Mutational analysis of a minibinder designed against a Streptomyces dioscori SsgA family protein

Target, an SsgA family sporulation/cell division regulator: MGEDQFGSRVHQTEAQHVPVLSLAIQRLLDDFAWQAMGAEFRFDPDMPMLVSITFMAGPGPRVTWSVSRELVYRGLHELSGSGDVQMWPVGSADGATARLLLESPDMSSLFELPARPLARWLDSTYRTTPRQDEMAGLDWDSFIADILDGAEEM

Starting binder, 87 residues: MVKINEYIIRTSSNYLILMFWVKSPDGDIYYADIIAKDISDEQFEKFKKKAREIVKEFAKEYDGDDYEKLINEIYKALAEALKEILQ

The site lay mainly on the target's strands and adjoining loops. Binder strands covered target L28, F32, L79, W88, L101 and L110, while binder I29 and Y31 paired backbone to backbone with target A93 and G91. All structures and effects were computed, and none was confirmed by experiment. Each trial mutated the best binder so far, termed the template, and was compared with it.

Trial 1 examined T11K+D33W, which greatly diminished predicted binding. Binder T11, in strand 1, had rested on target L101 and E103 and hydrogen-bonded to S108. Binder D33, in strand 3, had formed a hydrogen bond with target W88 and a salt bridge with R99. The variant could not be placed reliably. Tryptophan cannot retain that salt bridge, and lysine may fit poorly against leucine, but the two effects were not separated.

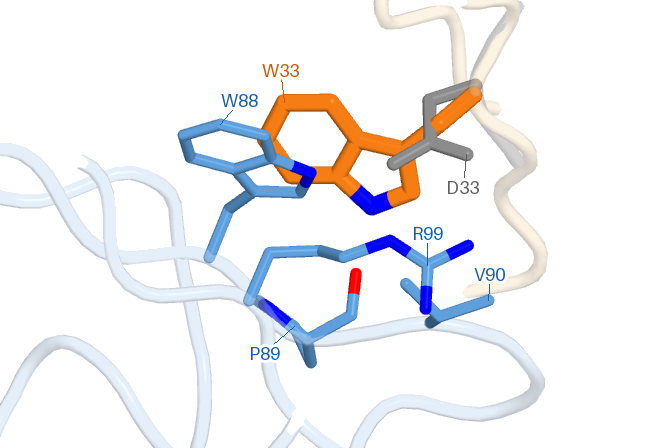
D33W on the template's pose near target W88, P89, V90 and R99, with the old side chain gray, the new one orange and target residues blue. These views use one predicted model apiece and draw its polar contacts as dashes; only those that persist from model to model count as bonds in the text.

In trial 2, S24I was predicted to bind more tightly than the template. Neither serine nor isoleucine at this strand 2 position made lasting contact with the target, so the contacts did not explain the gain. Isoleucine favors strand conformations and may have steadied the binder's sheet. S24I was carried forward.

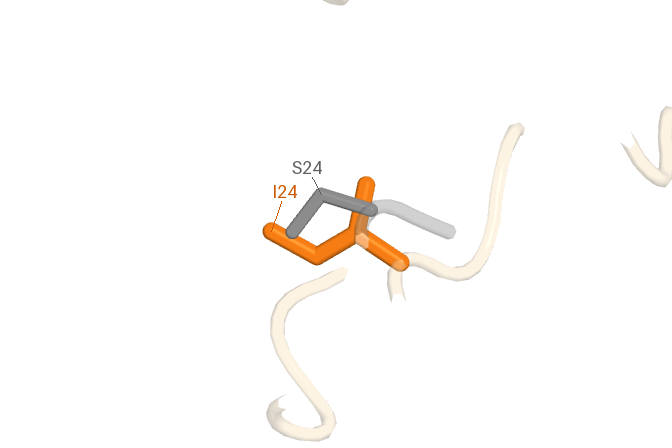
S24I, with no target residue close enough to be drawn.

The outcome of Y31W in trial 3 was a large loss in modelled engagement. Binder Y31, in strand 3, had lain against target E78 and P89 and hydrogen-bonded to the L79 backbone, besides pairing with G91. With tryptophan, no dependable binding arrangement emerged. The larger indole perhaps could not fit without disturbing the backbone pairing.

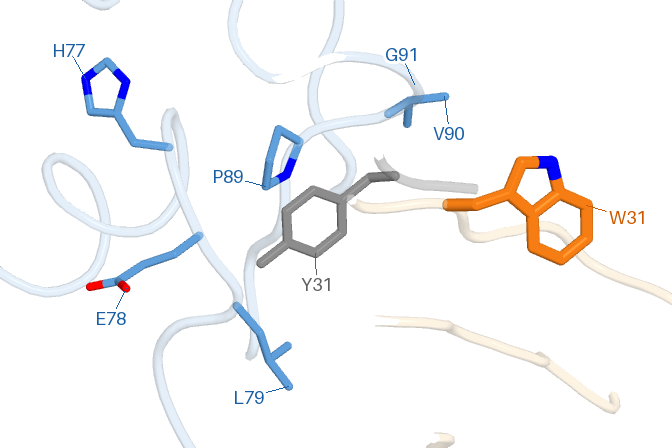
Y31W with target H77, E78, L79, P89, V90 and G91.

For I35Y, trial 4 predicted much poorer binding. Binder I35, in strand 3, had made a nonpolar contact with target L110, whereas the variant's position on the target was uncertain. A long aromatic side chain with a polar tip may be ill suited to a patch that accommodated compact isoleucine.

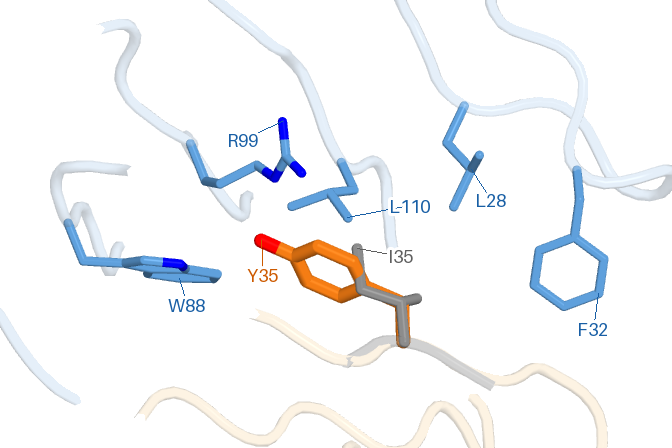
I35Y on the template's pose, near target L28, F32, W88, R99 and L110.

Trial 5 tested Y31W+A36M, and computed binding was sharply reduced. Binder A36, in strand 3, had only grazed target F32, and the variant yielded no reliable complex. Because Y31W alone had behaved similarly, the result showed only that methionine did not rescue it.

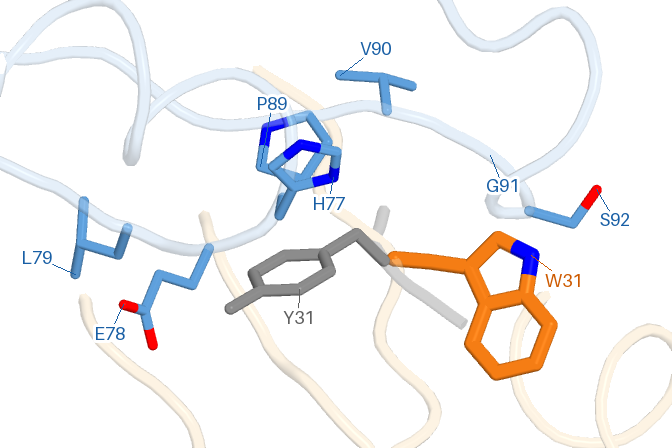
Y31W on the template's pose, near target E78, L79, P89, G91 and S92.

The trial 6 variant, S12R+Y31W, was expected to bind far more loosely than the template. Binder S12, in the loop after strand 1, had hydrogen-bonded to target E103, S108 and the S104 backbone. Again no placement was trustworthy. Y31W was sufficient to account for this, leaving the effect of arginine unresolved.

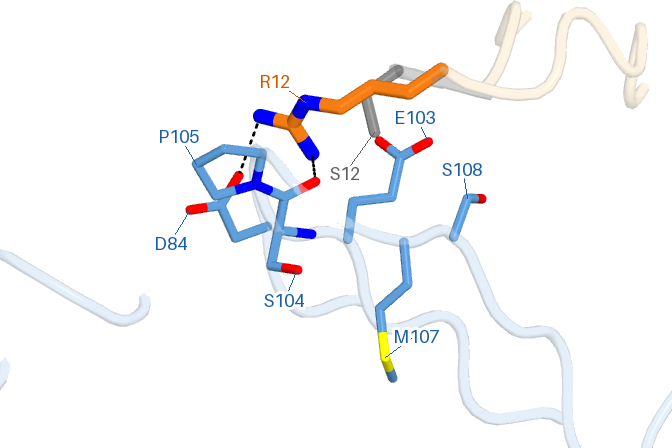
S12R with target D84, E103, S104, P105, M107 and S108.

In trial 7, M19A brought a large loss in predicted engagement. Binder M19, in strand 2, had touched both target L79 and W88. Alanine retained only L79, and the binder adopted a different pose. A methyl group was probably too small to cover the W88 indole and hold the original arrangement.

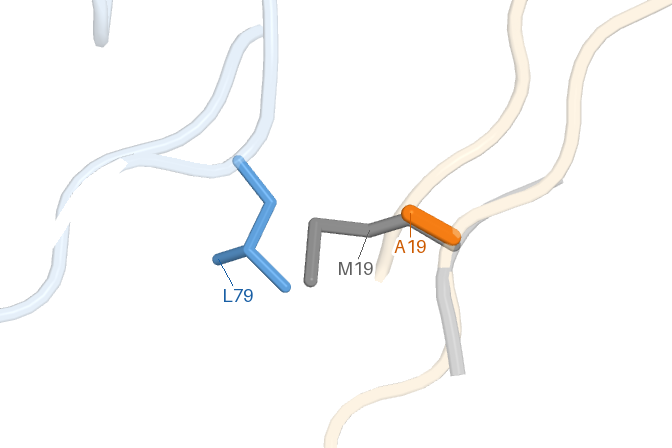
M19A beside target L79, with the earlier binder laid onto the new pose.

For S12R+S13N in trial 8, the prediction was improved binding. Binder R12 gave up the serine's side-chain bonds to target E103 and S108, but kept bonds involving backbone with E103 and S104 and lay against both residues. Its loop neighbor N13 still touched target S108, without the hydrogen bonds of S13. Binder Y15 gained a bond to the target L29 backbone, and binder I17 exchanged target L101 for L110, while binder T11 lost E103 and S108. Arginine's length and charge may suit this acidic region, although neither mutation could be credited alone. Both entered the template.

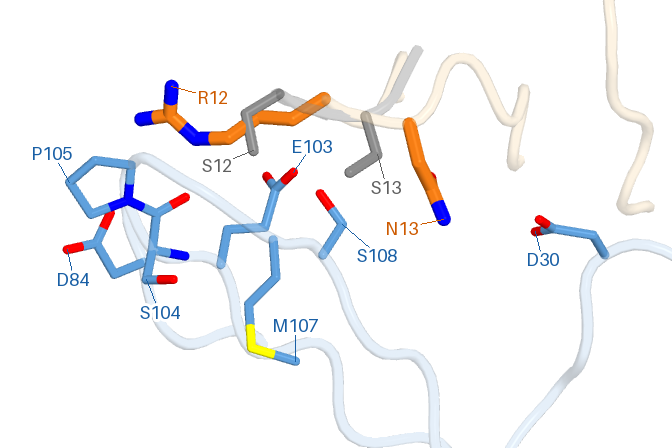
S12R+S13N with target D30, D84, E103, S104, P105, M107 and S108.

Trial 9 examined Y31F, which diminished modelled binding. Phenylalanine lacks the hydroxyl that presumably bonded to the target L79 backbone, yet F31 lost all steady contact, including the pairing with G91. New interactions, from binder Y7, R12 and Y30 to target Q86, D84 and the L79 backbone respectively, evidently did not compensate. The hydroxyl may help seat the ring at this partly polar edge.

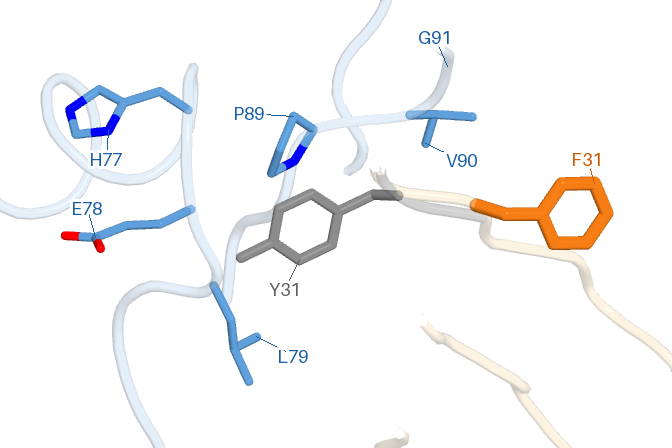
Y31F with target H77, E78, L79, P89, V90 and G91.

In trial 10, D28L was predicted to bind far more weakly than the template. Binder D28, in strand 3, had no persistent target contact, so lost contacts could not explain why the variant lacked a credible pose. The aspartate possibly supported the local shape that presents neighboring I29 to target A93.

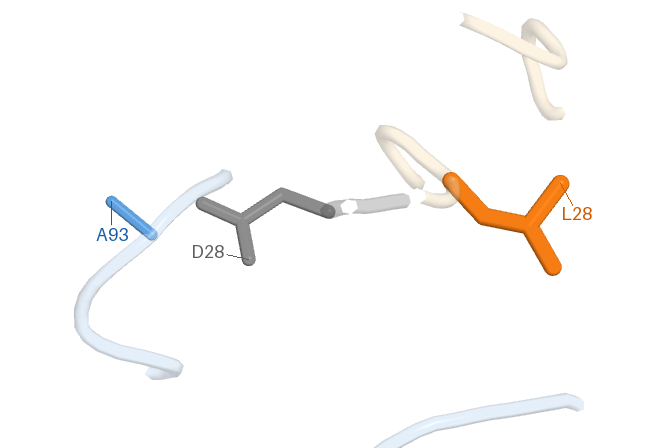
D28L on the template's pose, near target A93.

The outcome of A36I in trial 11 was essentially no change in computed engagement. Isoleucine, like alanine, only brushed target F32, suggesting that the extra bulk covered little target surface. Binder Y31 shifted its hydrogen bond from the target L79 backbone to that of H77, and binder Y15 lost a bond to target D30. The mutation was not retained.

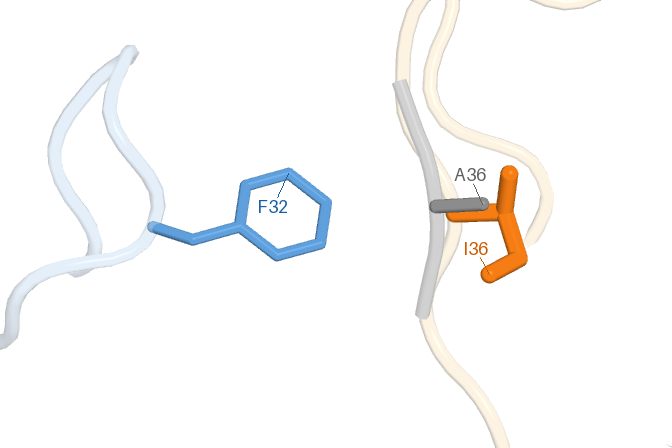
A36I beside target F32.

For Y67F, trial 12 predicted better binding. This position, in binder helix 2, had no stable target contact before or after, so any benefit was presumably indirect. Binder R12 gained a salt bridge with target D84. Meanwhile, binder Y15 and Y31 lost their bonds to the target L29 and L79 backbones, and binder I17 left target L110. The bond to L79 thus appeared dispensable and was unlikely to be the whole reason for preferring tyrosine at 31. Y67F was kept.

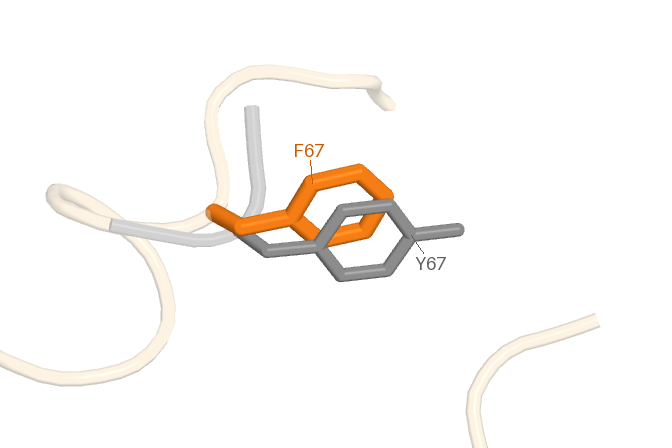
Y67F, with no target residue near enough to be shown.

Trial 13 tested Y7F+Y31H, and predicted binding fell steeply. Binder Y7, in strand 1, had leaned on target L79, and the variant could not be positioned with confidence. The smaller, more polar histidine may have replaced Y31 poorly against target E78 and P89, consistent with earlier substitutions there, but a contribution from Y7F could not be excluded.

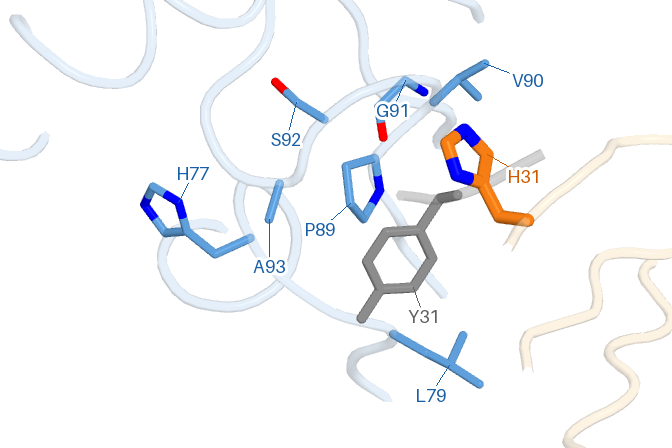
Y31H on the template's pose, near target H77, L79, P89, G91 and A93.

The trial 14 variant, M19I, was expected to bind more tightly than the template. Binder I19 kept target W88 and relinquished L79, the reverse of A19. Binder I9 gained contacts with target Q86, W88 and L101, while binder Y15 lost L28. Taken with M19A, this suggested that position 19 needed enough nonpolar bulk to reach W88, with the shorter, branched isoleucine perhaps letting strand 1 settle closer. M19I joined the template.

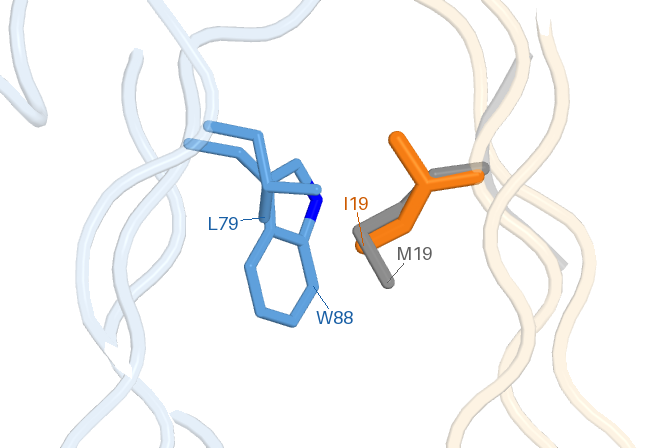
M19I with target L79 and W88.

In trial 15, Y31R caused a large loss in modelled engagement. Arginine kept neither the contacts with target E78 and P89 nor the pairing with G91. Binder I9, R12 and I17 also lost target Q86, P105 and L101 respectively, although binder Y15 regained L28. Despite the nearby acidic E78, a flexible cation apparently could not stand in for the tyrosine ring.

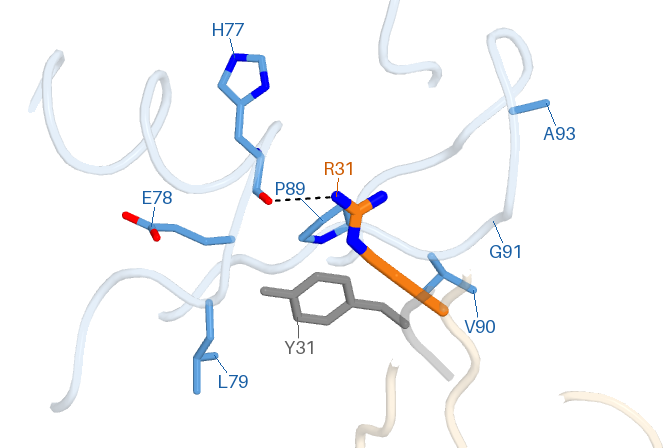
Y31R with target H77, E78, L79, P89, V90, G91 and A93.

The best design overall carried S12R+S13N+M19I+S24I+Y67F. It had a confidently modelled interface and was predicted to bind far better than the starting binder.

Final binder: MVKINEYIIRTRNNYLILIFWVKIPDGDIYYADIIAKDISDEQFEKFKKKAREIVKEFAKEYDGDDFEKLINEIYKALAEALKEILQ

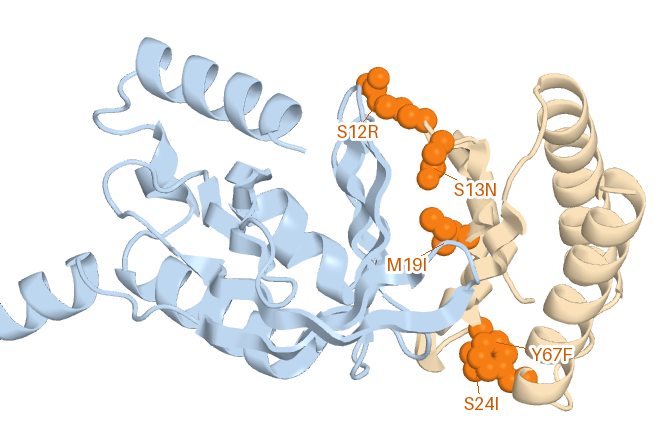
The final complex, with the target pale blue, the binder pale orange and side chains differing from the start shown as orange spheres.

Overall, the predictions favored a binder sheet that covered target W88 and L101 with aliphatic side chains, here I9, I17 and I19, and set I35 against target L28 and L110. Binder I29 and Y31 supplied backbone pairing with target A93 and G91, and tyrosine outperformed every replacement tried at 31. Around this core, binder D33 and R12 met target R99 and D84 with opposite charges, and aromatic Y7 and W21 flanked target L79, although these roles were not tested in isolation. N13 was favored together with R12, as were I24 and F67 away from the interface. The predictions argued against alanine at 19, leucine at 28, tyrosine at 35, the T11K+D33W combination and the replacement of Y31.